The target is the copper chaperone PCu(A)C from Brevundimonas.

Target sequence: MKSQTLIALLPLVVLTACGNADTEPTPVNSGTPVAAADAVCRPTANGRKVTACYLTLTASTDDTLLSASSPASARAGLHESRMESNMMMMHPIEGGLPMRAGVPVAFVPGGNHIMLNDVASPLVDGDSVALTLTFDKAPDLTVTARVGQPVVADAGSAG

Starting minibinder: GLSREEKKEKIIESIKERGFKDVKFREVKRGDDIYFVFEIPFDEDDLRDYRELFLVVEELFSIIFEYNGENPEEDPKAYLDKNNVLHVITKV

Predicted starting complex, target first:
């Protein structure tokens, strides 16, 4: 019974063939647990200290976006716009914005957006604005938003 | 903060600076509550894309938040009437 141990020879051959895949450390190249795309903040008008920012976020694992901040703004917050019974409304998002793994969360006009309040210096077309996003699980993410107009595309194009 | 009259003046000025020079204003009282109503006429051609309307509405709400602040119990509201007049409403 036990004298038929071919196992020692077969495992060595298999290990030689598999060495390529398992000898490399799992890369940490999913690098950002949350990916951001298309970040933009609208310009501030003369004398105005408030604007809105839009982007798309995709988390690698289930998470919650808790807050947003910027060195350009003394008070930033998450807001949602919606339409109910022909009434457009906007309100703060409290408790954070849930994110499902691999499902893009779009910040678009008429939907979720980041409000920047008490903006100290005017934001003009062509500038850049840093946004720092804070999550329940992922490390903070800092993105560079362009100052300009969000792209208003067909509803399906942004997802 | 700003007095009610100062809020009115700054919000109207800002709306006009964004190109809505024909904005009209009225004040509505409901019991002890006071509401500002800003009425902005739109051309029919300006309304071809509802996403552009939302950009305008969100900008107008941001003007309101700047001078009136957020009211935690009552969000600003907007609707487009049958005559293509945008009504922007906030409690003050």
């Amino acid at each position: 019974m036990k004298s038929q141990t071919l196992i020692a020879l077969l495992p060595l051959v298999v290990l030689t063939a598999c060495g390529n895949a398992d000898t490399e450390p799992t890369p940490v190249n999913s690098g950002t647990p949350v990916a951001a795309a298309d970040a933009v903040c609208r310009p501030t008008a003369n004398g105005r200290k408030v604007t809105a920012c839009y982007l798309t976020l995709t988390a690698s694992t289930d998470d919650t976006l808790l807050s947003a901040s910027s060195p350009a703004s003394a008070r930033a917050g998450l807001h949602e716009s919606r339409m109910e019974s022909n009434m457009m409304m906007m309100h703060p998002i409290e408790g954070g914005l849930p994110m499902r793994a691999g499902v893009p969360v779009a910040f678009v006009p008429g939907g979720n957006h980041i409000m920047l309040n008490d903006v100290a210096s005017p934001l003009v077309d062509g500038d850049s604005v840093a946004l720092t996003l804070t999550f329940d699980k992922a490390p903070d993410l800092t993105v560079t938003a362009r100052v300009g107009q969000p792209v208003v595309a067909d509803a399906g194009s942004a997802g | 903060g700003l007095s009610r009259e100062e809020k009115k003046e700054k919000i109207i000025e800002s709306i006009k600076e964004r190109g809505f020079k024909d904005v009209k204003f009225r004040e509505v009282k409901r019991g002890d509550d006071i509401y500002f109503v800003f009425e902005i006429p739109f051309d029919e051609d300006d309304l071809r894309d509802y996403r552009e309307l939302f950009l305008v509405v969100e900008e107008l709400f941001s003007i309101i938040f700047e001078y009136n602040g957020e009211n935690p119990e009552e969000d600003p509201k907007a609707y487009l009437d049958k005559n293509n007049v945008l009504h922007v409403i906030t409690k003050v």

All structures and outcomes here are computed predictions; none comes from an experiment.

In the starting binder, Leu53 rests on the target's Met88, Ile64 makes no steady contact, and Glu66 touches Val50 and hydrogen-bonds to the Lys49 backbone. Are Leu53 to Asn, Ile64 to Val and Glu66 to Lys likely to hurt the interaction?

Prediction: No, they should help, and this variant becomes the reference, the design to beat. The pose shifts, Asn53 hydrogen-bonds to the target's Arg42, and Lys66 forms a salt bridge with Asp118, while Val64 makes no steady contact. The new polar pairings may explain the gain, though no substitution can be credited alone.

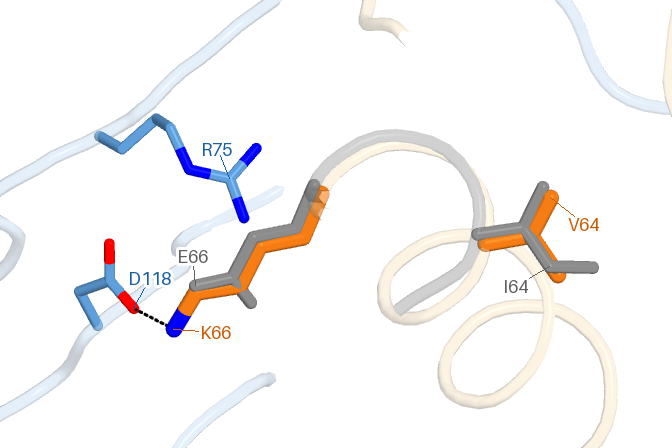
Glu66 to Lys and Ile64 to Val near the target's Arg75 and Asp118, with old side chains gray, new ones orange and target residues blue. In every panel, a dashed line is a polar contact in that particular model; a bond that most other predictions lack is treated as absent in the text.

The binder's Leu55 lies against the target's Arg42 and Thr51, Lys66 pairs with Asp118, and Asn71 hydrogen-bonds to Glu94. How does a variant with Leu55 to Gln, Lys66 to Gln and Asn71 to Lys compare with the reference?

Prediction: It falls short. Gln55 still reaches the target's Arg42, but Gln66 trades the salt bridge for contact with Val50, and Lys71 only grazes Glu94. Losing the charge pair plausibly contributes.

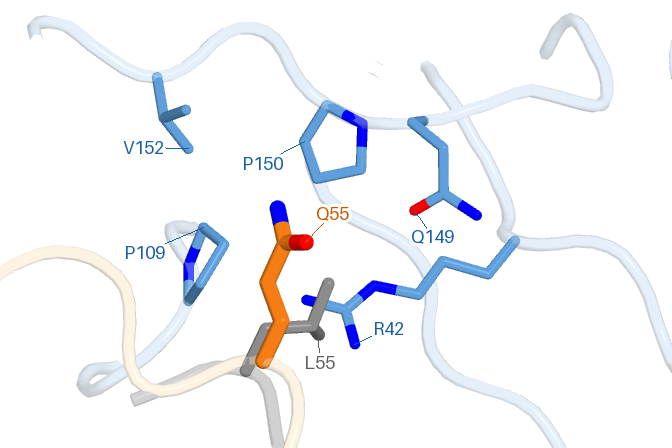
Leu55 to Gln, with the target's Arg42 and Pro109.

The binder's Asn53 and Leu55 both meet the target's Arg42, and Leu55 also touches Thr51. Would you keep or drop a variant with Asn53 to Asp and Leu55 to Ile?

Prediction: Drop it; modelled binding suffers. Asp53 gains a salt bridge to the target's Arg42, but Ile55 loses Thr51, and the bridges to Asp118 and Arg82 disappear. One new charge pair apparently cannot offset these losses.

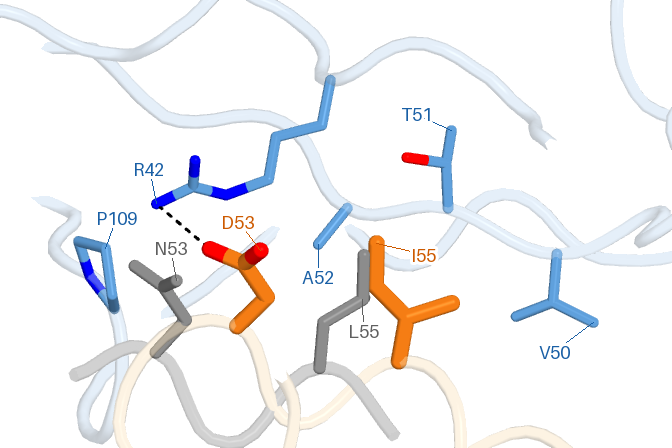
Leu55 to Ile and Asn53 to Asp, with the target's Arg42, Val50 and Thr51.

The binder's Val56, in helix 3, has no steady partner, while the loop residue Asn71 hydrogen-bonds to the target's Glu94. Do Val56 to Ala and Asn71 to Ile tend to improve or spoil binding?

Prediction: They tend to improve it, giving a new reference. Ala56 brushes the target's Arg48, and Ile71 lies against Pro92 and Glu94. The binder's Arg18 also gains a salt bridge to the target's Asp118. That bridge and the nonpolar contact with proline may both help.

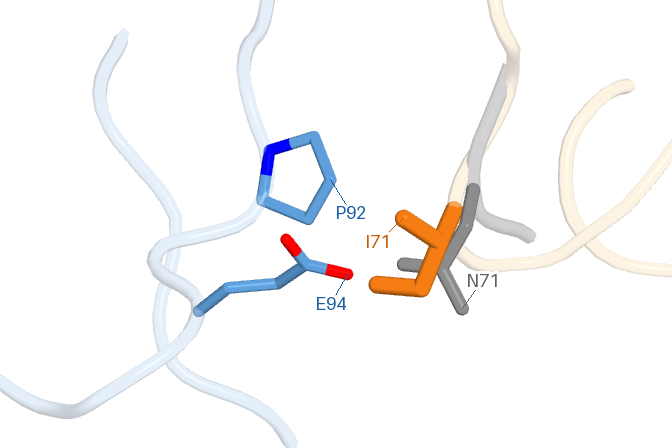
Asn71 to Ile, with the target's Pro92 and Glu94.

The binder's Phe54 covers the target's Met83 and Met88, Phe61 covers Met88 and Met90, and Ala78 pairs with Met88 backbone to backbone. Is the binder improved by Phe54 to Tyr, Phe61 to Pro and Ala78 to Leu?

Prediction: It appears not; computed binding worsens greatly, and no reliable complex emerges. Proline is a natural suspect, since it removes an aromatic ring and tends to break helices, but the other substitutions could share the blame.

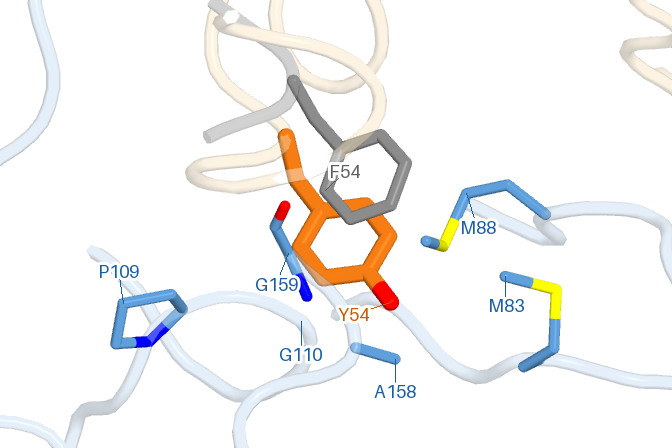
Phe54 to Tyr, with the target's Met83 and Met88.

In the binder's loops, Phe20 leans on the target's Arg48 and Pro72 on Pro92. Are Phe20 to Glu and Pro72 to Phe likely to hurt the interaction?

Prediction: Yes, severely. The binder cannot be placed with confidence, so contacts offer no explanation. Although glutamate could in principle pair with arginine, losing a ring and a rigid proline may unsettle the loops.

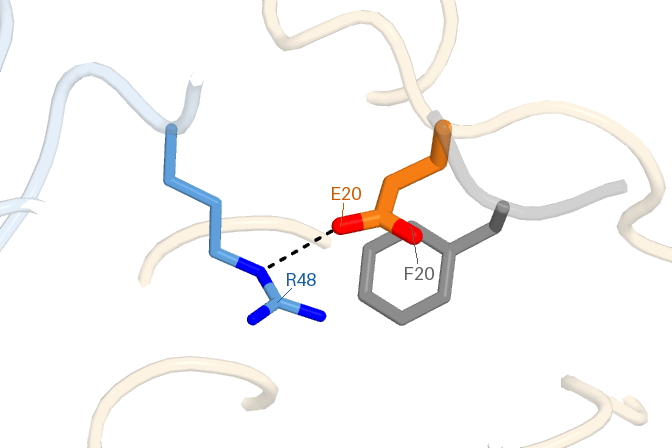
Phe20 to Glu, with the target's Arg48.

On the binder's third strand, Lys77 rests against the target's Met87 and Met89. How does Lys77 to Glu compare with the reference in affinity?

Prediction: It outperforms the reference and replaces it. Glu77 touches the same methionines, so its own contacts do not explain the gain. Elsewhere, the binder's Leu55 reaches the target's Val50, and Glu58 engages Ser81 and Met115. Negative charge may better suit this arginine-rich face.

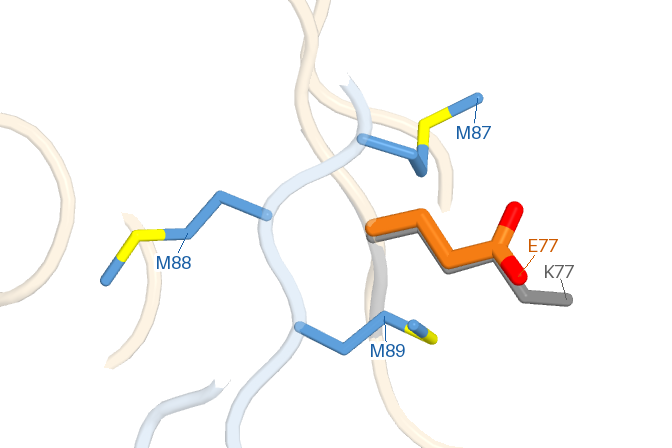
Lys77 to Glu, with the target's Met87, Met88 and Met89.

From helix 3, the binder's Phe65 presses on the target's His79, Met90 and Pro92. Would you keep or drop Phe65 to Val?

Prediction: Drop it; modelled binding suffers badly. Val65 holds no steady contact, and new hydrogen bonds elsewhere do not compensate. Valine is probably too short to reach the patch the ring covers.

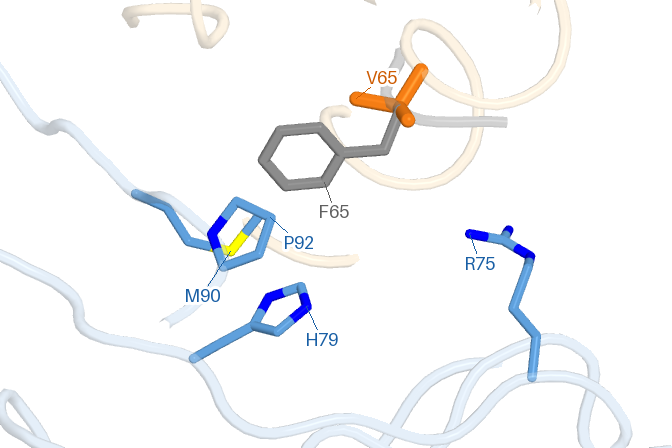
Phe65 to Val, with the target's His79, Met90 and Pro92.

The binder's Glu52 just skims the target's Pro109, whereas Phe61 spans Met88, Met89 and Met90. Do Glu52 to Gln and Phe61 to Ile tend to improve or spoil binding?

Prediction: They tend to spoil it, by a wide margin. Gln52 has no steady partner, and Ile61 loses the target's Met89. Flexible, sulfur-bearing methionines fit well against aromatic rings, so losing phenylalanine is the likelier cause, though it is not tested alone.

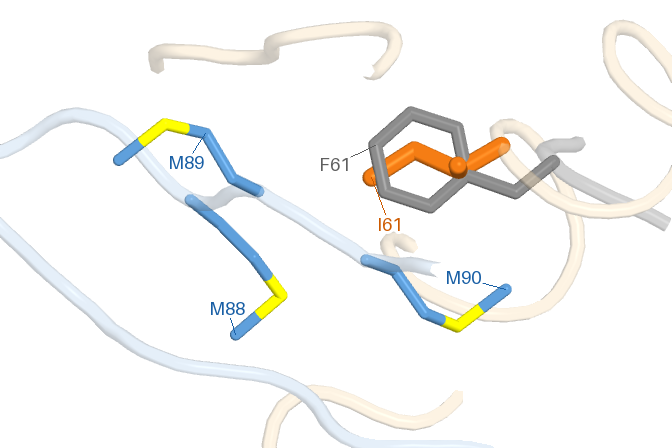
Phe61 to Ile, with the target's Met88, Met89 and Met90.

The binder's loop residue Asp75 touches the target's Met90 and hydrogen-bonds to His91. Is the binder improved by Asp75 to Tyr?

Prediction: It appears not; expected binding is much worse. Tyr75 lies on the target's His91 and Pro92 and hydrogen-bonds to Glu94, but gives up Met90 and the bond to His91. A compact carboxylate seems to fit here better than a bulky ring.

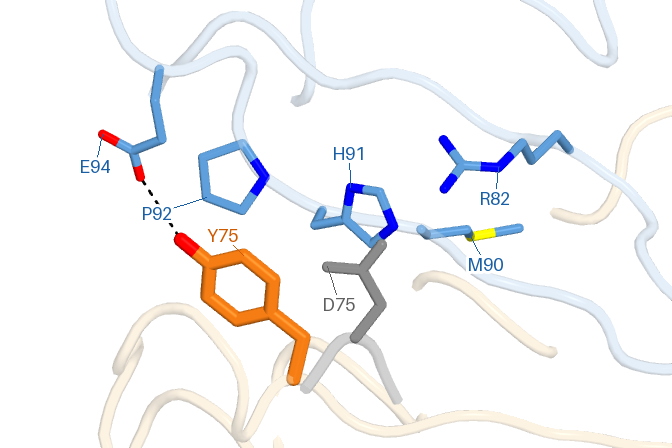
Asp75 to Tyr, with the target's Met90, His91, Pro92 and Glu94.

The binder's Glu59 lies along the target's Arg48, Lys49 and Val50, hydrogen-bonding to the backbone of the latter two, while Asp75 bonds to His91. Are Glu59 to His and Asp75 to Asn likely to hurt the interaction?

Prediction: Yes, they likely do. His59 loses both backbone bonds, and Asn75 touches the target's His91 without bonding to it. Carboxylates are strong hydrogen-bond acceptors, and losing either could account for the decline.

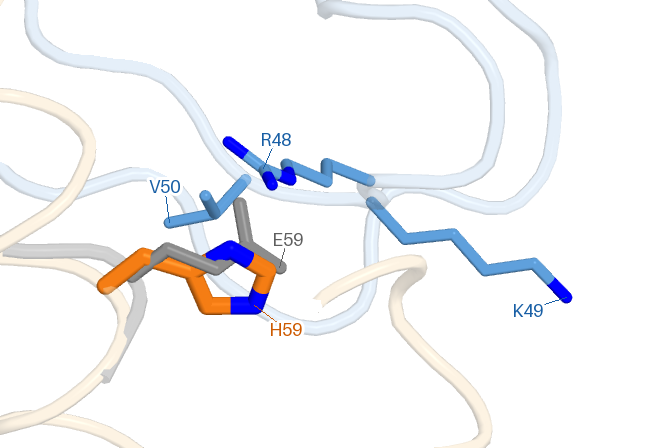
Glu59 to His, with the target's Arg48, Lys49 and Val50.

The binder's Arg18, in helix 1, makes a backbone hydrogen bond with the target's Arg48, touches Lys49 and pairs with Asp118; Pro76 only skirts Met88 through Met90. How does a variant with Arg18 to Thr and Pro76 to Val compare with the reference?

Prediction: It falls far short. Thr18 hardly reaches the target's Arg48, Val76 remains peripheral, and the binder's Glu59 loses its backbone bonds. The long, charged arginine may secure this whole edge, although losing proline could also matter.

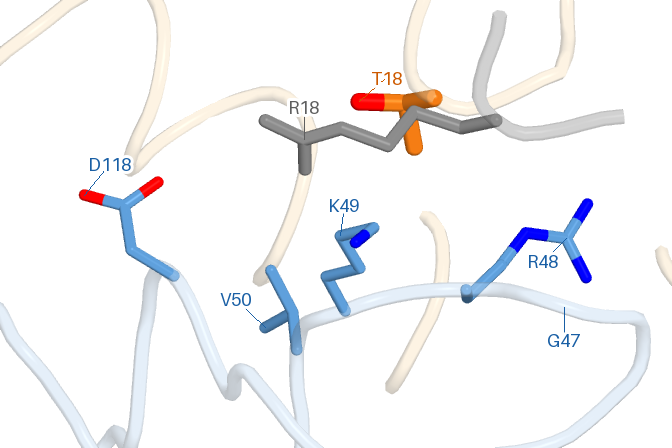
Arg18 to Thr, with the target's Arg48, Lys49 and Asp118.

The binder's Glu59 grips the target's Lys49 and Val50 backbone, Phe65 covers His79, Met90 and Pro92, and Glu77 touches Met87 and Met89. Would you keep or drop Glu59 to Ile, Phe65 to Leu and Glu77 to Ile together?

Prediction: Drop them; modelled binding suffers. Ile59 cannot make the hydrogen bonds, Leu65 only brushes the target's His79 and Met90, and Ile77 loses Met87. Each fits less closely, so the cost may be shared.

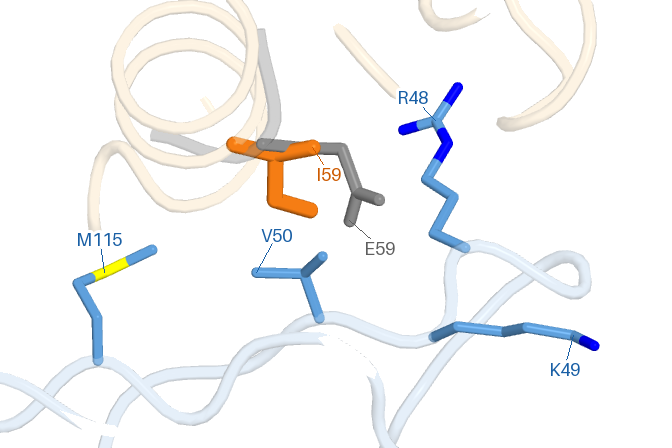
Glu59 to Ile, with the target's Arg48, Lys49 and Val50.

The binder's Asp46, in helix 2, forms a salt bridge with the target's Arg48, and Ile71 rests on Pro92 and Glu94. Do Asp46 to Glu and Ile71 to Lys tend to improve or spoil binding?

Prediction: They tend to spoil it drastically, leaving no trustworthy pose or contacts to interpret. Lysine may cover the target's proline poorly, or the longer acid may misalign the salt bridge.

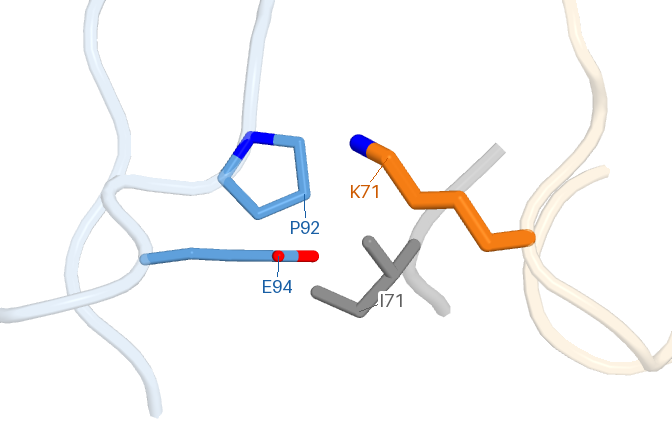
Ile71 to Lys, with the target's Pro92 and Glu94.

The binder's Leu55, in helix 3, nestles against the target's Arg42, Val50, Thr51 and Ala52. Is the binder improved by Leu55 to Thr?

Prediction: It appears not; computed binding worsens. Thr55 keeps only a glancing contact with the target's Arg42. Leucine's reach and nonpolar shape probably fill this spot best, consistent with the setbacks of the variants carrying glutamine or isoleucine here.

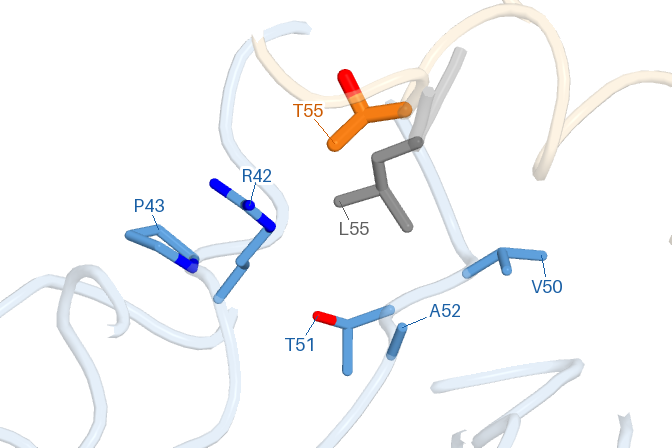
Leu55 to Thr, with the target's Arg42, Val50, Thr51 and Ala52.

The best design carries Leu53 to Asn, Val56 to Ala, Ile64 to Val, Glu66 to Lys, Asn71 to Ile and Lys77 to Glu. It is predicted, with a confident interface, to bind far better than the starting binder.

Final sequence: GLSREEKKEKIIESIKERGFKDVKFREVKRGDDIYFVFEIPFDEDDLRDYRENFLAVEELFSIVFKYNGEIPEEDPEAYLDKNNVLHVITKV

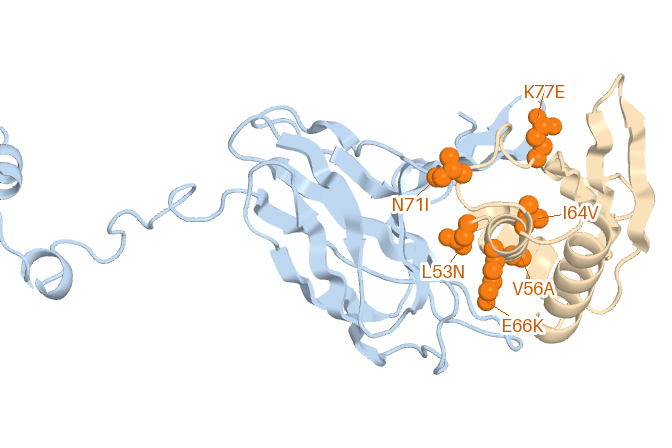
The final complex, with the target pale blue, the binder pale orange and side chains that differ from the start as orange spheres.

The predictions favor large nonpolar side chains over the target's methionine-rich strands: the binder's Phe54, Phe61 and Phe65, alongside Ala78 pairing with the target's Met88 backbone. They also favor leucine at binder position 55 against the target's Val50 through Ala52, and isoleucine at 71 against Pro92.

Around this core, they favor well-placed polar groups. The binder's Glu59 bonds to the target's Lys49 and Val50 backbone, Asp75 to His91, and Asn53 to Arg42, while Asp46 pairs with Arg48, and Arg18 and Lys66 with Asp118. At binder position 77, glutamate is preferred to lysine.

The evidence is clearest at binder positions 55, 65, 75 and 77, each changed alone. The predictions argue against shrinking Phe65 or Leu55 and against a bulky ring at 75. More tentatively, they discourage proline within helix 3, lysine at 71, and giving up Phe61, Arg18 or Glu59.